# Side-chain changes in a minibinder against a Pseudomonas NIPSNAP family protein

The target is a NIPSNAP family containing protein from Pseudomonas.

Target sequence: MITCHVRYVIDPYQISAFESYSRQWIEVVTRMGGEHHGYFLPAEGANNIAYCLFSFPSLADYENYRRKAEQDPECVELITQATEQRFIVSYERSFLRPVLE

Starting binder sequence: GPSPEDRAVQGLLQLAKDNSDSMTFKEFLRLFKKVMKDSLSKEEKDLIDALIRQGTDDDAREFKRYAKENADTVTLEQFLKFLRRLMAP

Structure prediction before any mutation:
Amino acid sequence: MITCHVRYVIDPYQISAFESYSRQWIEVVTRMGGEHHGYFLPAEGANNIAYCLFSFPSLADYENYRRKAEQDPECVELITQATEQRFIVSYERSFLRPVLE
Amino acid sequence: GPSPEDRAVQGLLQLAKDNSDSMTFKEFLRLFKKVMKDSLSKEEKDLIDALIRQGTDDDAREFKRYAKENADTVTLEQFLKFLRRLMAP
Repeated sequence: MITCHVRYVIDPYQISAFESYSRQWIEVVTRMGGEHHGYFLPAEGANNIAYCLFSFPSLADYENYRRKAEQDPECVELITQATEQRFIVSYERSFLRPVLE
Repeated sequence: GPSPEDRAVQGLLQLAKDNSDSMTFKEFLRLFKKVMKDSLSKEEKDLIDALIRQGTDDDAREFKRYAKENADTVTLEQFLKFLRRLMAP
């Protein structure tokens, strides 16, 4: 089991766009075989930092998900929206060993 | 046979492969955008611009591996799909 962690720096004036993006990626990752743990948006403190966590059985399964996503019309639309609207300023991806019990 | 666009992409990836210690991913993307500008949609140019702004060491490592494995056979469509893959969570 491997967990993908993404730290986003987002545009605080476009939180609603990022939230819509997040909901759609939860659905996408889930139908592509991932276990999504959620997106976590600003509530108190910094107004421009968000986190995403989801898991696959292995890094190979994660890589297969990304290859499926690159061909998927919904994922292409999501990435196009993000690049056009610029609600994501930057991101940092890490792969973590989960301890859930 | 490969289209003129596909041959251009293959040449650019071969250049990146041959210069892997001296050309950064961001430098490659600027060159790629300049060479391919008439073959790229607005959306594809926006994607490249986002990767130039946001590009991580992870993205650079994935690109280096991709160029090593695919420079001889890649189409423009396949390379643009790879760039989109980098932007996915």

Every structure and binding effect described here is computed rather than measured.

Mutant 1. Should D59F, L86Q and P89Y be made together, recognition of the target is predicted to deteriorate sharply. In the starting binder, D59 hydrogen-bonds to target Y91, L86 makes backbone hydrogen bonds to target Y91 and R93, and the terminal P89 rests against target W25 and F54. The mutant cannot be placed reliably on the target, and the blame cannot be divided among its changes. The starting design remains the incumbent, the best so far.

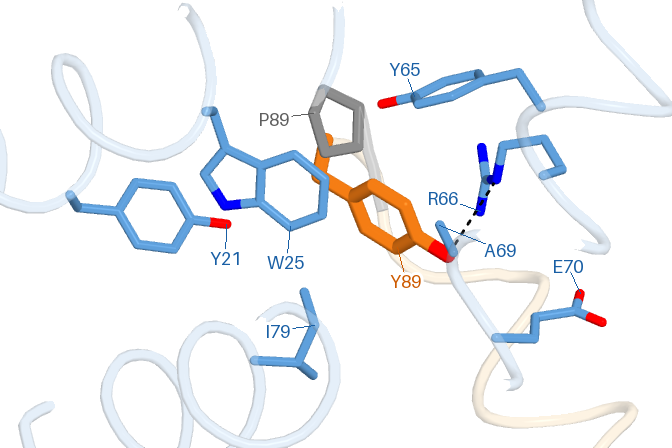
P89Y near target W25, Y65 and I79, with the old side chain gray, the new one orange and target residues blue. These views use one predicted model apiece and draw its polar contacts as dashes; the text goes by what most predictions agree on, which may be fewer bonds.

Mutant 2. The L47Y change is predicted to leave the binder about as able to bind the target as before. In helix 3, L47 only grazes target I79 and T83. The larger tyrosine lies against both and also against target T80, to which it hydrogen-bonds. Elsewhere, binder R84 gains a hydrogen bond to the backbone of target E70, while binder M87 loses contact with target Y91. These shifts may cancel, and the change is not kept.

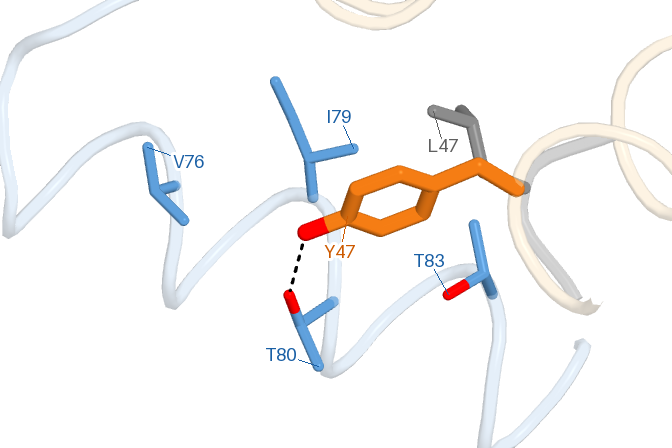
L47Y beside target V76, I79, T80 and T83.

Mutant 3. The annotation for T56L is affinity-reducing, by prediction. Both threonine and leucine touch target Y91 from the loop between helices 3 and 4. The losses appear elsewhere: binder M87 leaves target Y91, and binder P89 loses its backbone hydrogen bond to target Y62. The bulkier leucine may disturb how the binder's C-terminal end sits, and T56 stays.

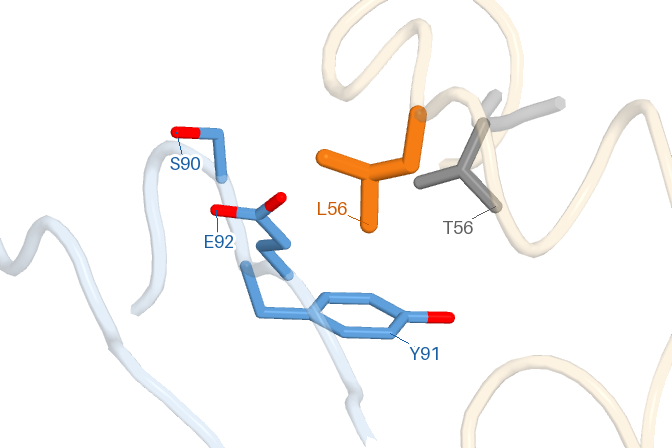
T56L beside target S90, Y91 and E92.

Mutant 4. Think of R84Y as an expected upgrade to binding. This helix 5 position lies against target V76 and I79 both before and after the change, so the contacts alone do not explain the gain. Both partners are hydrophobic, however, and an aromatic ring plausibly covers them better than a flexible, charged arginine does. This mutant becomes the incumbent.

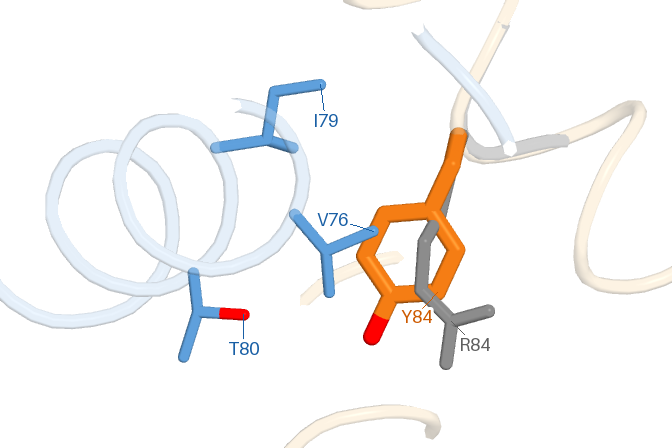
R84Y beside target V76, I79 and T80.

Mutant 5. Here is the deal with R53K: it is predicted to bind the target far worse. In helix 3, R53 lies against target R86 despite their shared positive charge, whereas lysine holds no lasting contact. Binder K81 also loses touch with target Q71. The flat guanidinium groups of two arginines can stack, which may be what lysine fails to reproduce even though it preserves the charge. R53 stays.

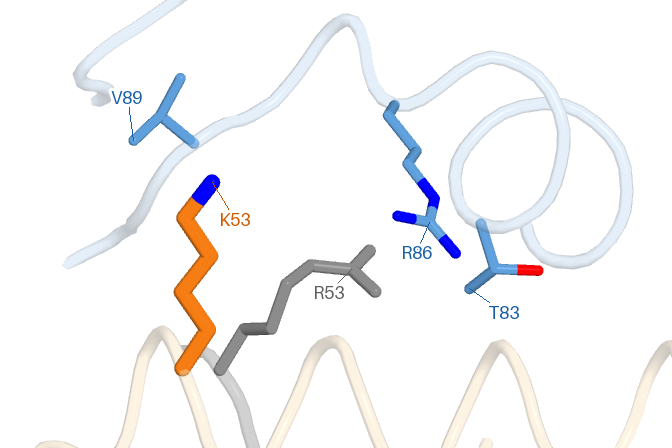
R53K with target T83, R86 and V89.

Mutant 6. All told, the mutant combining Q54I, K81R and F82Q is computed to bind much more weakly. In the incumbent, Q54 in helix 3 meets target S90 and Y91. In helix 5, K81 meets target E70 and Q71, and F82 just brushes E70. No dependable bound arrangement emerges for the mutant. Losing the phenylalanine might weaken the binder's own packing, but no change is tested separately here, and none is kept.

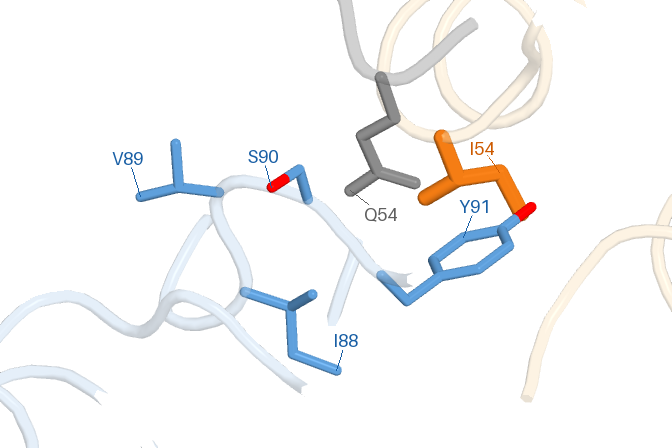
Q54I near target I88, V89, S90 and Y91, with the mutant laid onto the earlier design's pose.

Mutant 7. Should R85Q be made, recognition of the target is expected to deteriorate. From helix 5, R85 lies against target R66 and E70 and forms a salt bridge with E70, although it sits near the like charge of target R67. Glutamine keeps the backbone hydrogen bond to R66 and still touches E70, but gives up the salt bridge and the packing against R66. It probably offers too little in exchange, even with a new salt bridge between binder D59 and target R93. The incumbent stands.

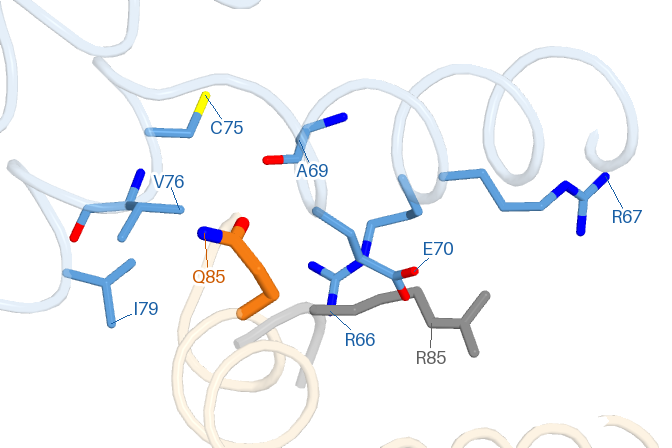
R85Q with target R66, R67, A69 and E70.

Mutant 8. The P89M change is predicted to leave the binder far less able to bind the target. Proline nestles against target W25 and F54 while making backbone hydrogen bonds to target Y62 and Y65. With methionine, the binder has no trustworthy placement. Hydrophobic character alone therefore seems insufficient, and proline's compact ring and restricted backbone may be what matters. P89 is retained.

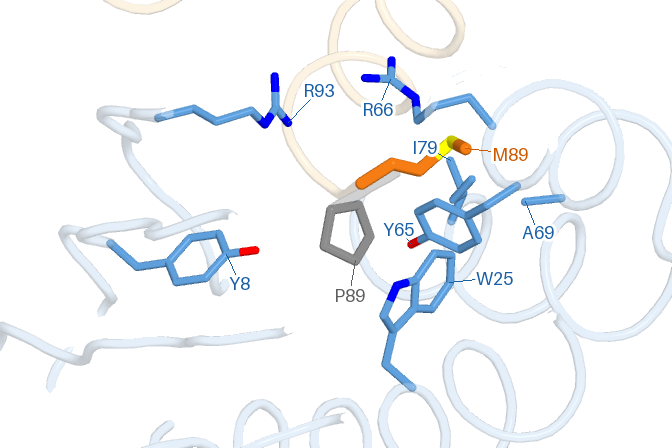
P89M among target Y8, W25, Y65 and R93.

Mutant 9. The predicted annotation for K81N, A88M and P89F together is strongly affinity-reducing. The binder docks differently, with N81 moving from target E70 and Q71 to target T83 and R86. Binder M88 finds target Y21, I79, A82 and I88, but lacks alanine's contact with target W25 and backbone hydrogen bond to target R93. Binder F89 leaves target W25 and F54 for R66, A69, E70 and I79. The enlarged tail may no longer fit its original site, though the three effects cannot be separated. All are discarded.

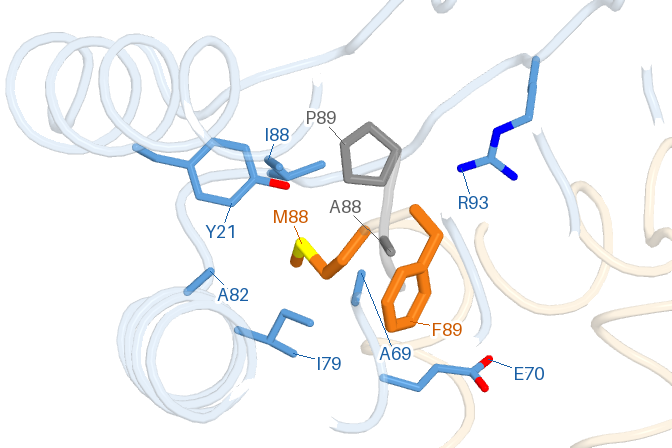
P89F and A88M with target Y21, A69, E70, I79, A82 and I88.

Mutant 10. Think of D58L as a modelled downgrade to binding. In helix 4, D58 hardly reaches target R93, whereas leucine settles against target Y62, E63 and F95. The binder shifts, gaining a salt bridge from its R61 to target E63, while its E43 and A50 lose contact with target T80 and T83, respectively. The new patch apparently does not repay the displacement of helix 3, and D58 stays.

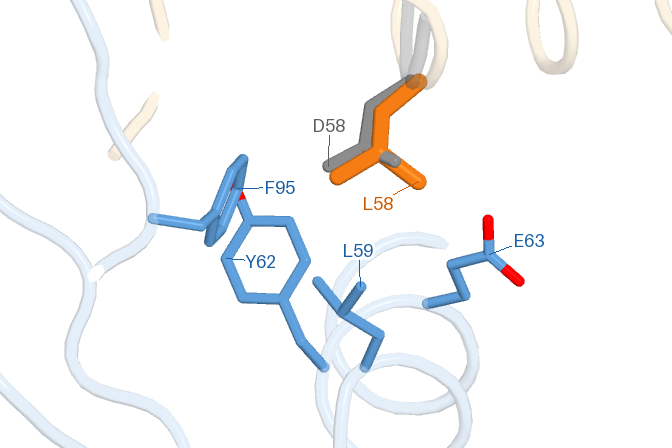
D58L near target L59, Y62, E63 and F95, with the old binder laid onto the new pose.

Mutant 11. With R85W, the story is that predicted binding stays about the same. Tryptophan gives up the salt bridge to target E70 and the backbone hydrogen bond to target R66, but spreads across target W25, R66, A69, E70 and I79. The binder shifts, losing some helix 3 contacts while its D58 and D59 gain salt bridges to target R93. Broad packing may supply the compensation that glutamine lacked at this position. With no clear gain, R85 stays.

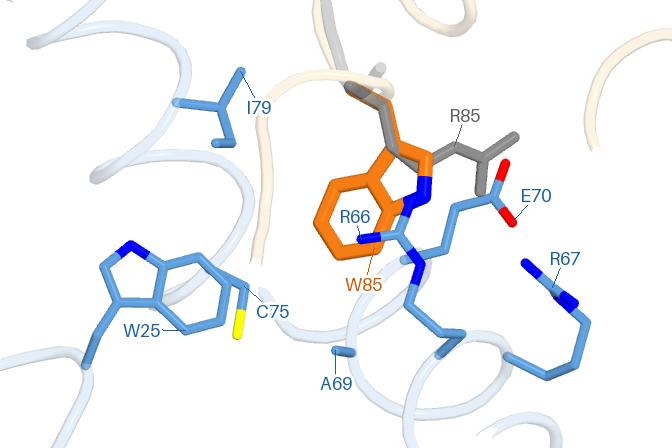
R85W near target W25, R66, A69, E70 and I79, with the old binder laid onto the new pose.

Mutant 12. All told, the mutant carrying A50G, D58Q and D59Y is expected to bind much more weakly. Glycine loses alanine's contact with target T83 and may also loosen helix 3. Binder Q58 hydrogen-bonds to the backbone of target R93, and Y59 trades aspartate's hold on target Y91 for a hydrogen bond to R93. The binder shifts, and its R53 leaves target R86, a loss also seen with R53K. Any of these effects could contribute, and the incumbent is unchanged.

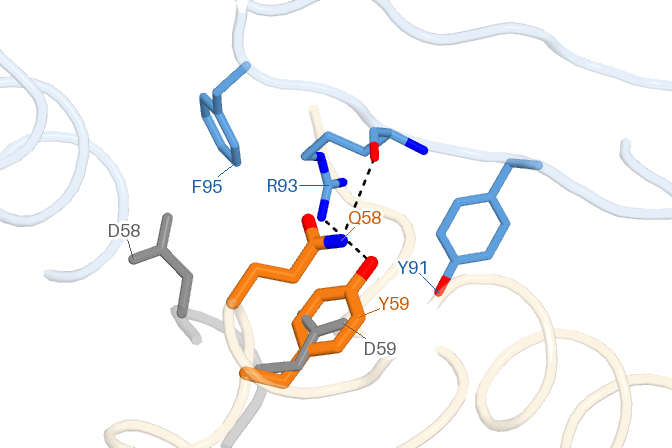
D59Y and D58Q near target Y91, R93 and F95, with the old binder laid onto the new pose.

Mutant 13. Should K81A be made, recognition of the target is predicted to improve. Lysine touches target E70 and Q71, while alanine touches only E70, and binder L86 also loses its backbone hydrogen bond to target Y91. These losses do not account for an improvement. Alanine may help by stabilizing helix 5, or by removing a long side chain that loses freedom on binding. K81A joins R84Y in the incumbent.

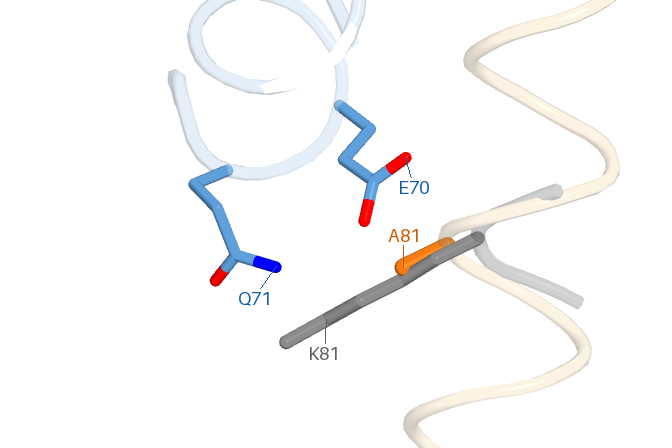
K81A beside target E70 and Q71.

Mutant 14. The E43K change is expected to leave the binder better able to bind the target. Either side chain rests on target T80 from helix 3, so the likelier explanation is charge. In the starting design, E43 lies near the similarly negative target E84, and a positive lysine should suit that acidic neighbourhood better, although no new salt bridge appears. E43K is carried forward.

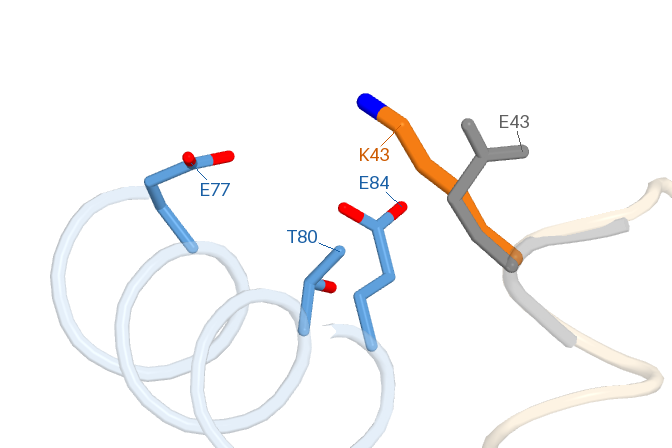
E43K with target E77, T80 and E84.

Mutant 15. For D59N, the computed annotation is affinity-reducing. From helix 4, aspartate both hydrogen-bonds to target Y91 and lies against it, while asparagine keeps only the hydrogen bond. Binder T56 also loses contact with Y91. Binder D58 gains a salt bridge to target R93 and binder L86 regains its backbone hydrogen bond to Y91, apparently without making up the difference. Looser packing around Y91, or the missing negative charge, may be responsible. D59 stays.

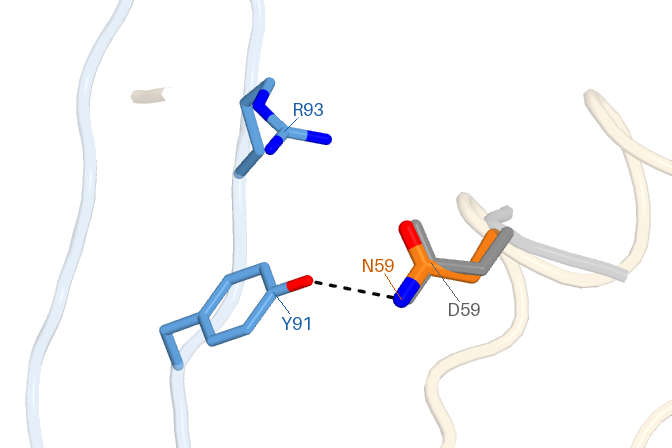
D59N beside target Y91 and R93.

Mutant 16. Think of P89N as a large downgrade to predicted binding. Asparagine still touches target W25 and F54 and keeps the backbone hydrogen bond to target Y65. It loses the one to target Y62 but adds hydrogen bonds to target Y8 and Y39, so the contacts hardly explain so large a drop. Taking an amide out of water may be costly, and asparagine, like every other replacement tried here, lacks proline's rigidity. P89 stays.

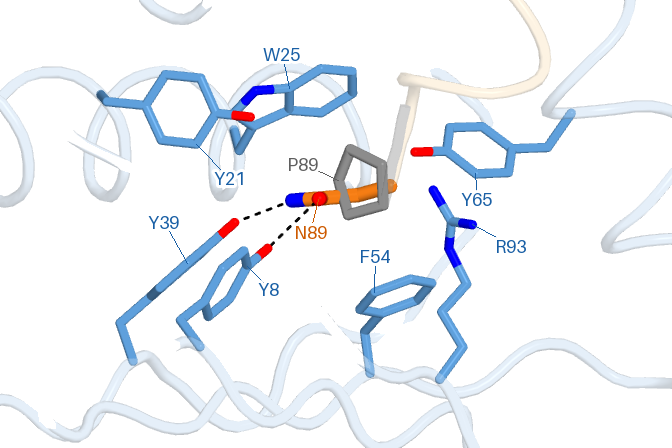
P89N among target Y8, W25, Y39, F54 and Y65.

Mutant 17. Here is the deal with E5P, Q54M and V74S together: the mutant is predicted to bind the target better. Binder positions 5, in helix 1, and 74, in a loop, make no lasting target contact before or after. In the incumbent, Q54 touches target V89 and Y91, whereas methionine extends along target I88, V89, S90 and Y91. Its flexible, nonpolar chain plausibly suits this stretch, but its effect cannot be separated from those of the other two changes. All three are kept.

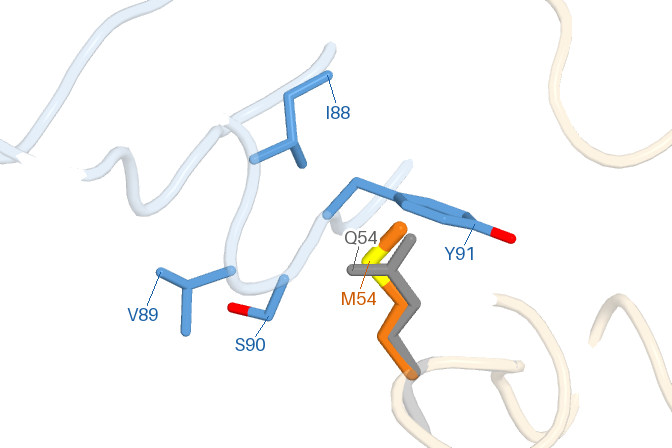
Q54M beside target I88, V89, S90 and Y91.

The best design overall is mutant 17, which carries E5P, E43K, Q54M, V74S, K81A and R84Y. It is predicted to bind far better than the starting design, and its interface is modelled with confidence.

Final binder sequence: GPSPPDRAVQGLLQLAKDNSDSMTFKEFLRLFKKVMKDSLSKKEKDLIDALIRMGTDDDAREFKRYAKENADTSTLEQFLAFLYRLMAP

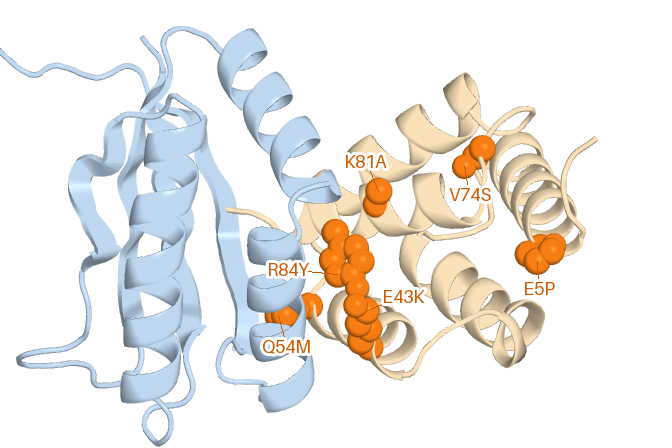
The whole final complex, with the target pale blue, the binder pale orange and the side chains that differ from the start as orange spheres.

The predictions favor a binder whose C-terminal end fits compactly against the target's aromatic residues. Binder P89 meets target W25, F54, Y62 and Y65, while binder L86 and A88 make backbone hydrogen bonds to target R93. Along helix 5, they favor tyrosine at position 84 over target V76 and I79, and a small alanine at 81. Position 85 appears to need either arginine's salt bridge and packing or tryptophan's broad surface.

In helix 3, the predictions favor lysine at position 43 near the target's acidic residues, and arginine specifically at 53, against target R86. Methionine at 54 appears to suit target I88 through Y91, although its support comes from a combined mutant. Target Y91 is also best served, among the residues tried, by a small threonine at binder position 56 and an aspartate at 59.

The predictions argue against replacing the terminal proline, and against assuming that conservative swaps such as R53K and D59N are harmless. They also caution against pursuing extra contacts for their own sake, since none of the mutants that shift the binder on the target improves its modelled binding.